Interviewer: The target is a polymerase beta nucleotidyltransferase domain-containing protein from the Parcubacteria group.

Target sequence: MISVPLLSQEFAELASERGLVLGVLFGSQATGKTHAQSDIDIGFIAERRLGLREIAELQEELMTKTGYGNIELVDLKNAPPLLLKKVAEEGVLLYEQEVDLFNRFKVYSIKLYMEARPLYKLQGASIQSFIKRHA

Starting binder: SREARIRAILRRRYRRGVASYKADLELLEELIPELEPNRGDPARYREYLEQIGQIMAQIEEIRRQIEEILAELRAQQ

Co-folded model of the target and the binder:
């Protein structure tokens, strides 16, 4: 059983040190549908874009500070619209640098999802080309 | 050590990324055949196209991340 207050406190401390502006718990730990081996999924936004090594470093630091070994950090600035929608709908706020930032994120995520729906208007040839490139 | 833990995190992301990539390809293979039977149902047809498009975008991002992780792991040796 994880402690959301602990996670929020340690994330906030890390955020002030490393320039994170938003942290949101999502997935099974946010919905309460947990099982053995469930990850602790945390979406974040940083002031600048981070490489995957930098994200791994942040993840390691948060795991050490909280004592939880199953944290996975997800960069919300690089997440696909469907994942953003999931975080917006299920998420439990851990930290926001400014009042209402999470609420603005929710509005943005739903709007982006609705606007990205035209991107799924794929031509049949495009779909077949994609399959061939990845087969 | 801290470096060993960071490297373990990167290797785990690689393994999960490869598994997700394969799972998404399999799901895509299941969804594409559903397009033709549902051409007469615009709402369901659109739903399948939405899922297919999102999965294709996910596959591209997972592939990019896998390549970045491999580059990081090689640089640390």
């Amino acid at each position: 059983m994880i402690s959301v207050p602990l996670l929020s406190q340690e994330f906030a401390e890390l955020a002030s040190e490393r320039g994170l502006v938003l942290g949101v718990l999502f997935g099974s730990q946010a919905t309460g549908k947990t099982h053995a081996q469930s990850d602790i999924d945390i979406g974040f936004i940083a002031e600048r874009r981070l490489g995957l090594r930098e994200i791994a470093e942040l993840q390691e630091e948060l795991m050490t500070k909280t004592g939880y070994g199953n944290i996975e950090l997800v960069d919300l600035k690089n997440a696909p619209p469907l994942l953003l929608k999931k975080v917006a709908e299920e998420g439990v706020l851990l930290y926001e640098q400014e009042v209402d930032l999470f609420n603005r994120f929710k509005v943005y995520s739903i709007k982006l999802y609705m606007e990205a729906r035209p991107l799924y208007k794929l031509q049949g040839a495009s779909i077949q080309s994609f399959i061939k490139r990845h087969a | 050590s801290r470096e060993a833990r960071i490297r373990a995190i990167l290797r785990r992301r690689y393994r999960r990324g490869v598994a997700s990539y394969k799972a998404d390809l399999e799901l895509l293979e299941e969804l594409i055949p559903e397009l033709e039977p549902n051409r007469g149902d615009p709402a369901r047809y659109r739903e399948y196209l939405e899922q297919i498009g999102q999965i294709m975008a996910q596959i591209e991002e997972i592939r990019r991340q896998i390549e970045e992780i491999l580059a990081e792991l090689r640089a640390q040796q």

Designer: All structures, and all verdicts on whether a change strengthens, weakens or maintains binding, are computed rather than measured.

Interviewer: The first round changes the binder by R5N+Y21L+L28F. What happens?

Designer: R5 forms a salt bridge with target E60, Y21 hydrogen-bonds to target H134, and L28 rests against target F130 and I131. The combination is predicted to be very damaging. N5 trades the charge pair for a hydrogen bond, L21 loses contact, and F28 shifts to target I127 and I131. Either lost bond could matter.

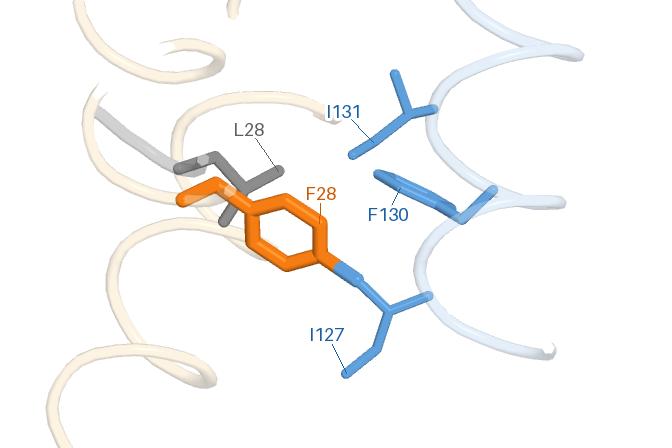
L28F near target I127, F130 and I131, with the old side chain gray, the new orange and target residues blue. Throughout, dashed lines are the polar contacts of just the one model drawn; only those that persist from model to model count as bonds in the text.

Interviewer: What about I9V+Q54E?

Designer: I9 sits against target A56, Q59, E60 and M63, while Q54 grazes target L82. This scores above the starting design and becomes the parent, the design that further changes build on. V9 keeps the same neighbors. E54 meets target Y120, hydrogen-bonds to Y113 and pairs with R117, which probably helps, though neither change is tested alone.

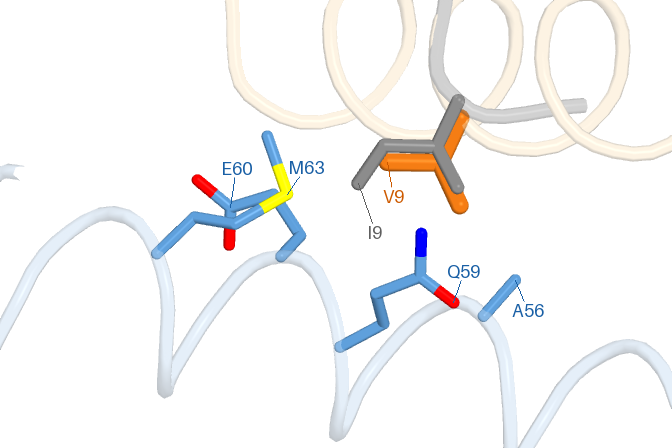
I9V among target A56, Q59, E60 and M63.

Interviewer: And I6L+Q51L?

Designer: I6 touches target R53, E57 and E60; Q51 has no lasting partner. The pair is predicted to be strongly deleterious. L6 retains only target E57, and L51 gains nothing. Leucine branches farther from the backbone than isoleucine and may fit this spot poorly.

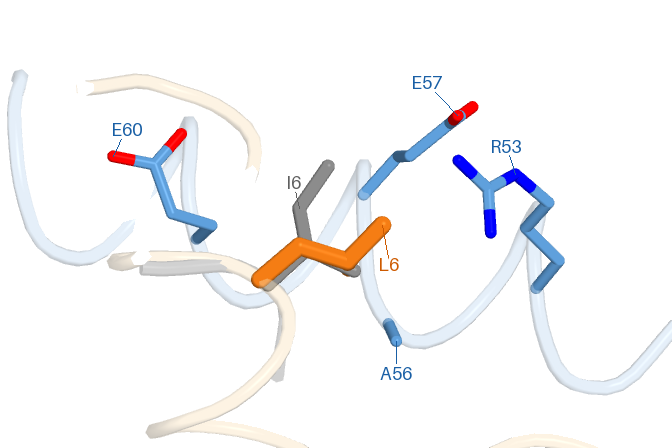
I6L beside target R53, A56, E57 and E60.

Interviewer: How does E54R+R63F fare?

Designer: E54 engages target Y113, R117 and Y120, and R63 skims target H134. The variant scores far below the parent. F63 settles against H134, and R54 hydrogen-bonds to the target backbone at Y113 and A116, but the salt bridge is gone. Placing a positive charge near target R117 is a plausible cost.

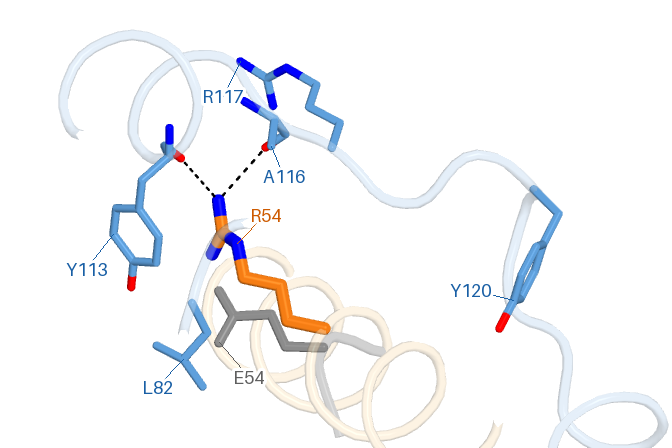
E54R with target Y113, A116, R117 and Y120.

Interviewer: What does Y21T+E60L do?

Designer: Y21 now only brushes target H134, and binder E60 lies against target F130. The changes are predicted to be very harmful. Both replacements keep those contacts, so the interface offers little explanation.

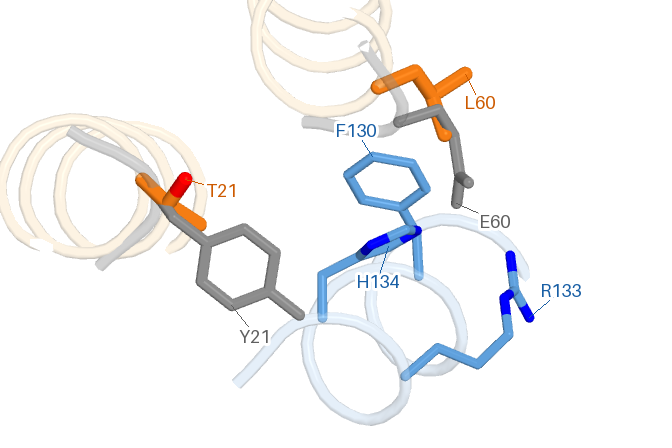
E60L and Y21T near target F130, R133 and H134.

Interviewer: And R13K+I69V+E72D?

Designer: R13 hydrogen-bonds to target Q59 and the L73 backbone, and pairs with target E72. Binder I69 and E72 touch target L52 and R53, respectively. This round scores below the parent. V69 keeps its contact and D72 gains a salt bridge with target R53. K13 preserves the polar bonds but loses packing against target E72, so arginine's broad, flat tip may suit that site better.

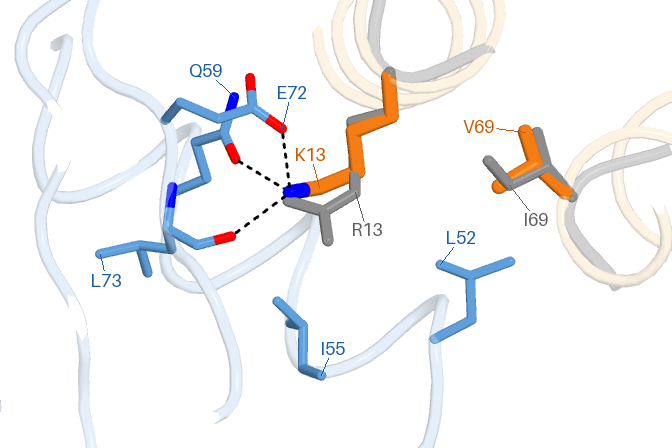
R13K and I69V with target L52, Q59, E72 and L73.

Interviewer: What comes of R2M+R5Q?

Designer: R2 pairs with target E61, although it lies near the positive target R53, and R5 pairs with target E60. Replacing both is predicted to be severely damaging. No reliable bound arrangement emerges, so the new contacts are unknown. This acidic patch may need positive partners.

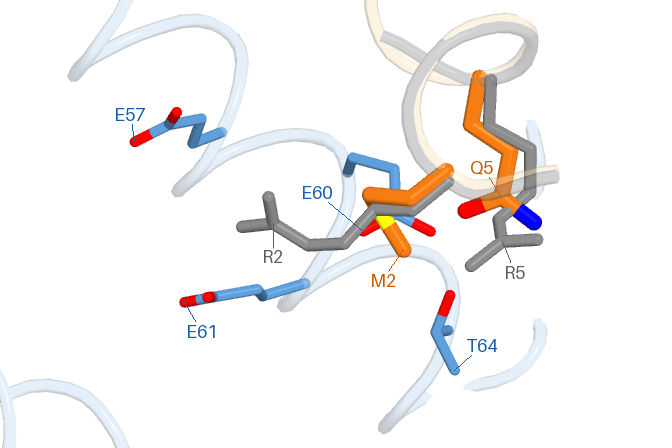
R2M and R5Q, laid onto the parent's pose, near target E57, E60 and E61.

Interviewer: How about E3N+S20K?

Designer: E3 forms a salt bridge with target R53, while S20 has no regular contact. The result is predicted to be neutral, and the parent stays. N3 hydrogen-bonds to R53, apparently an adequate substitute, and K20 finds no partner.

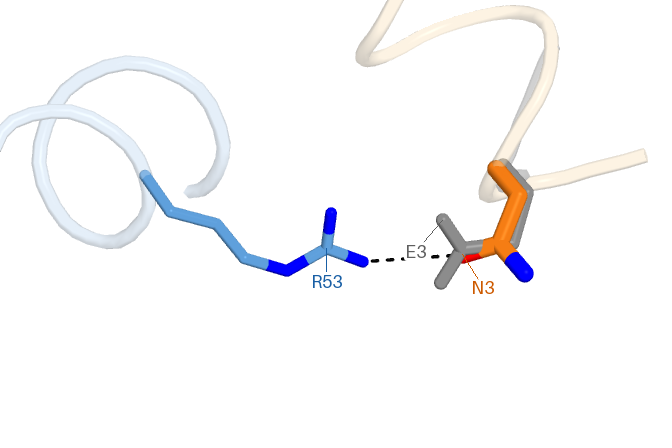
E3N beside target R53.

Interviewer: What happens with L25T+E50T?

Designer: L25 leans on target H134, and E50 pairs with target R117. The changes are predicted to be beneficial and are carried forward. T25 loses its contact, T50 only grazes target R117, Y120 and K121, and binder A57 now reaches target Y120. With a salt bridge lost, the contacts do not readily explain the gain.

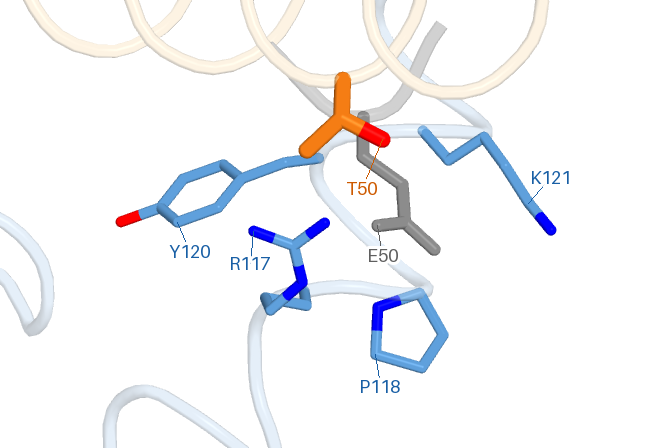
E50T near target R117, Y120 and K121.

Interviewer: And R46D+T50I+E61Y?

Designer: R46 sits against the similarly charged target K121, T50 has those light contacts, and binder E61 touches target P80. The trio is predicted to be advantageous and becomes the parent. D46 forms a salt bridge with K121, I50 lies along target R117 and K121, and Y61 covers target A79, P80 and L83. Relieving repulsion, packing against the hydrocarbon stems of charged residues and covering a nonpolar patch could each contribute.

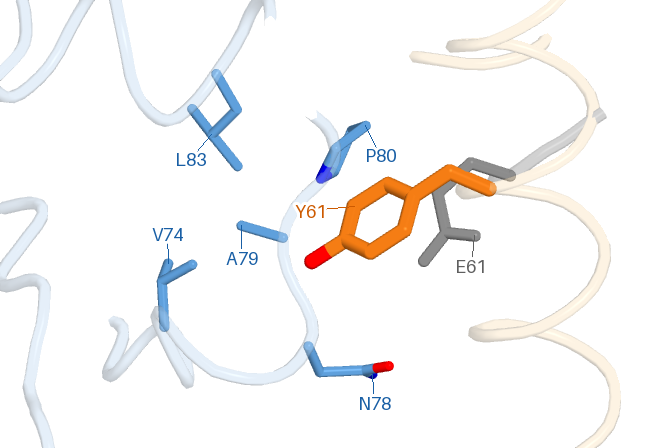
E61Y with target A79, P80 and L83.

Interviewer: What does E3N+I69T do to that parent?

Designer: E3 pairs with target R53, and I69 rests on target L52. The substitutions are predicted to be tolerated, without displacing the parent. N3 again makes a hydrogen bond, while T69 hardly reaches L52, suggesting that this packing contributes little.

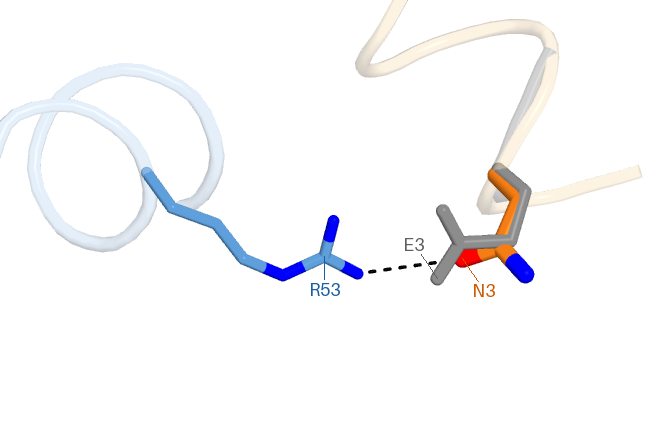
E3N next to target R53.

Interviewer: And E72Q+L73I?

Designer: Binder E72 touches target R53, and binder L73 has no stable contact. This scores level with the parent and is set aside. Q72 touches target L52 and R53, while I73 stays unengaged. Binder position 72 seems not to need a charge.

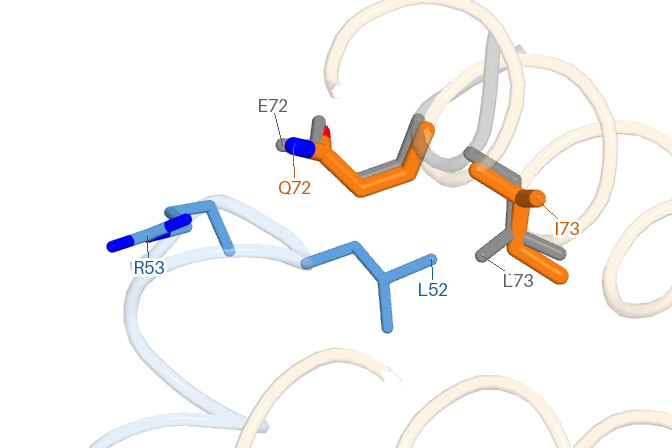
E72Q and L73I near target L52 and R53.

Interviewer: How does E3N+R12F+E34L turn out?

Designer: E3 pairs with target R53, R12 pairs with target D39 and touches N70, and E34 has no target partner. The set is predicted to be harmless but is not kept. N3 hydrogen-bonds to R53, F12 retains N70, and L34 adds no contact. Extra packing by binder I6 and R13 may offset the lost salt bridges.

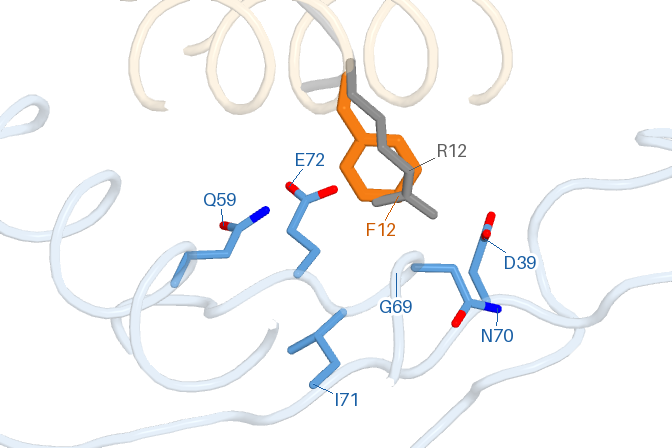
R12F with target D39, N70 and E72.

Interviewer: What about R12F+E72Q?

Designer: R12 again starts at target D39 and N70, and binder E72 at target R53. This is predicted to be neutral, leaving the parent in place. F12 keeps N70 and Q72 keeps R53, further suggesting that R12's salt bridge is dispensable.

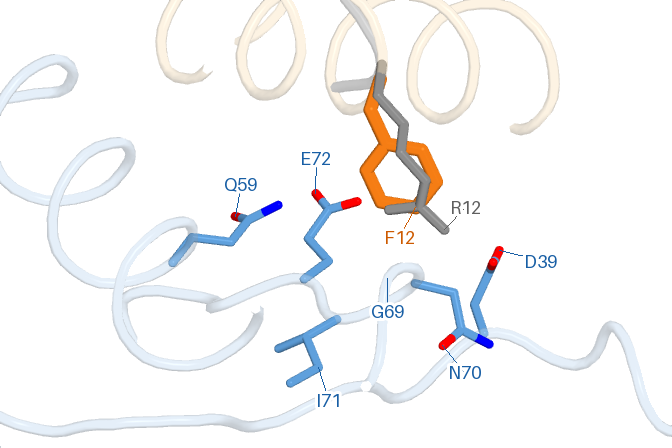
R12F near target D39, G69 and N70.

Interviewer: And I6V+L35A+I69T?

Designer: I6 touches target R53 and E57, L35 target Q128, and I69 target L52. The variant scores about the same as the parent, which stays. A35 and T69 make only faint contact, while V6 fits against target A56, E57 and E60. Valine branches near the backbone like isoleucine, which might explain the contrast with the earlier leucine variant.

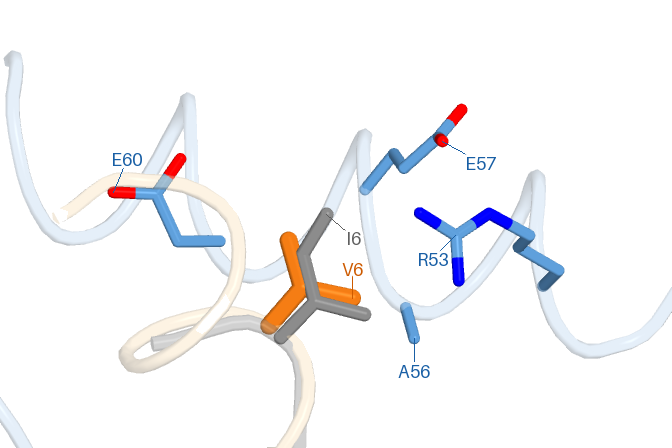
I6V among target R53, A56, E57 and E60.

Interviewer: What follows from R16M+E72M?

Designer: R16 forms salt bridges with target D39, D41 and E72, while binder E72 meets target R53. The pair is predicted to be tolerated, though it is not adopted. M16 scarcely reaches D39, and M72 lies against target L52 and R53. That packing may compensate, or the bridges may be worth little because water competes for charged groups.

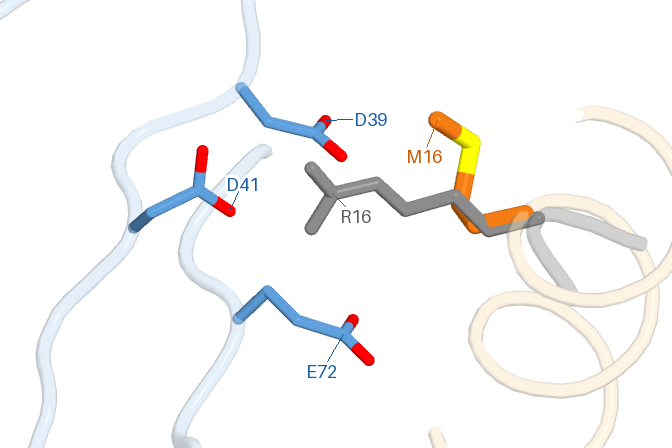
R16M beside target D39, D41 and E72.

Interviewer: How about L49Y+G53L+A57L?

Designer: L49 contacts target K121, G124 and A125; G53 skims target Y120, Q123 and G124; and A57 touches Y120. Enlarging them together is predicted to be deleterious. Y49 hydrogen-bonds to the target backbone at G124, and both leucines meet target Y120, but binder D46 and I50 lose their packing against target K121. The added bulk may disturb how the helices sit together.

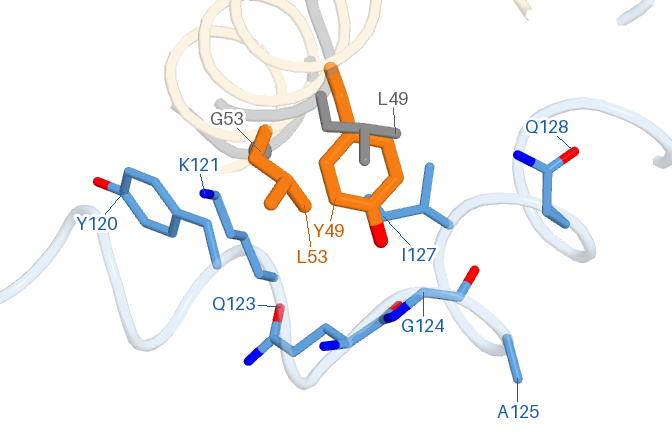
L49Y and G53L along target Y120, K121, G124 and I127.

Interviewer: And R12F+E68I+E72Q?

Designer: R12 engages target D39 and N70, E68 brushes target L52, and binder E72 touches target R53. The combination is predicted to be neutral, so the parent remains. F12 rests on D39 and N70, and both I68 and Q72 reach L52. More packing around target L52 appears to offer little.

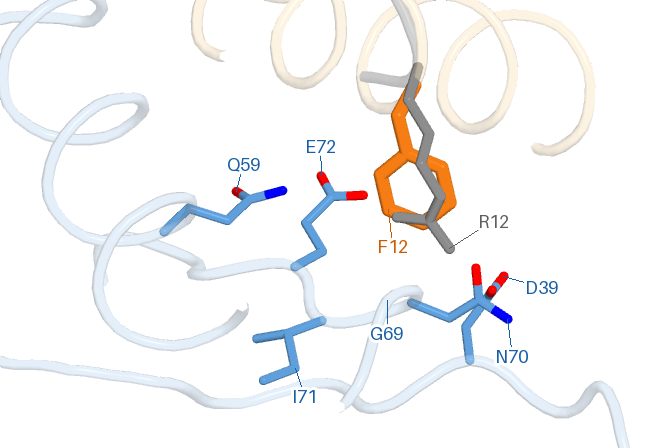
R12F beside target D39, Q59 and N70.

Interviewer: What does E3Q+L35V+E68Q give?

Designer: E3 pairs with target R53, L35 touches target Q128, and E68 grazes target L52. These changes are predicted to be harmless, with no gain to carry forward. Q3 hydrogen-bonds to R53, and V35 and Q68 keep their neighbors, probably preserving enough of the original fit.

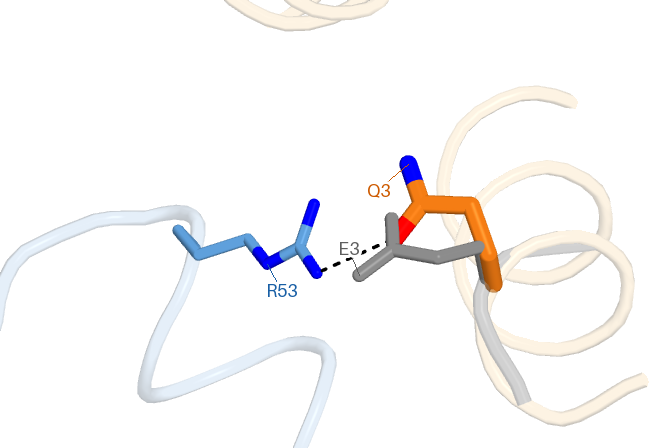
E3Q near target R53.

Interviewer: Which design comes out best overall?

Designer: The parent from round ten, which scores far above the start. It carries I9V+L25T+R46D+E50I+Q54E+E61Y, and its interface is predicted with confidence.

Final binder: SREARIRAVLRRRYRRGVASYKADTELLEELIPELEPNRGDPARYDEYLIQIGEIMAQIEYIRRQIEEILAELRAQQ

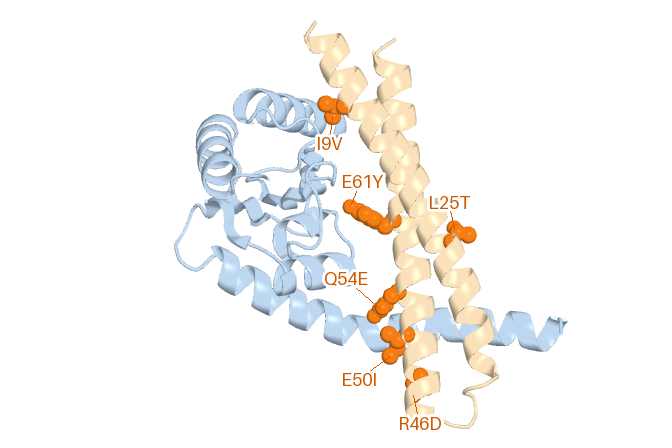
The final complex, with the target pale blue, the binder pale orange and side chains that differ from the start as orange spheres.

Interviewer: What does this target want from a binder?

Designer: On the binder's first helix, the predictions favor arginine at 5 facing target E60, isoleucine or valine at 6, valine at 9, and arginine at 13 reaching target Q59, E72 and L73. On the second, they favor an acid at 46 opposite target K121, a nonpolar side chain at 50, glutamate at 54 bonding to target Y113, and tyrosine at 61 over target A79, P80 and L83. Binder positions 3, 12, 16, 35, 68, 69 and 72 look more forgiving.

The predictions disfavor removing binder R2 and R5 together, leucine at 6, a positive charge at 54, and enlarging 49, 53 and 57 at once. Both variants replacing binder Y21 also score poorly, for unclear reasons. Because the changes come in groups, each preference for a single position remains an inference.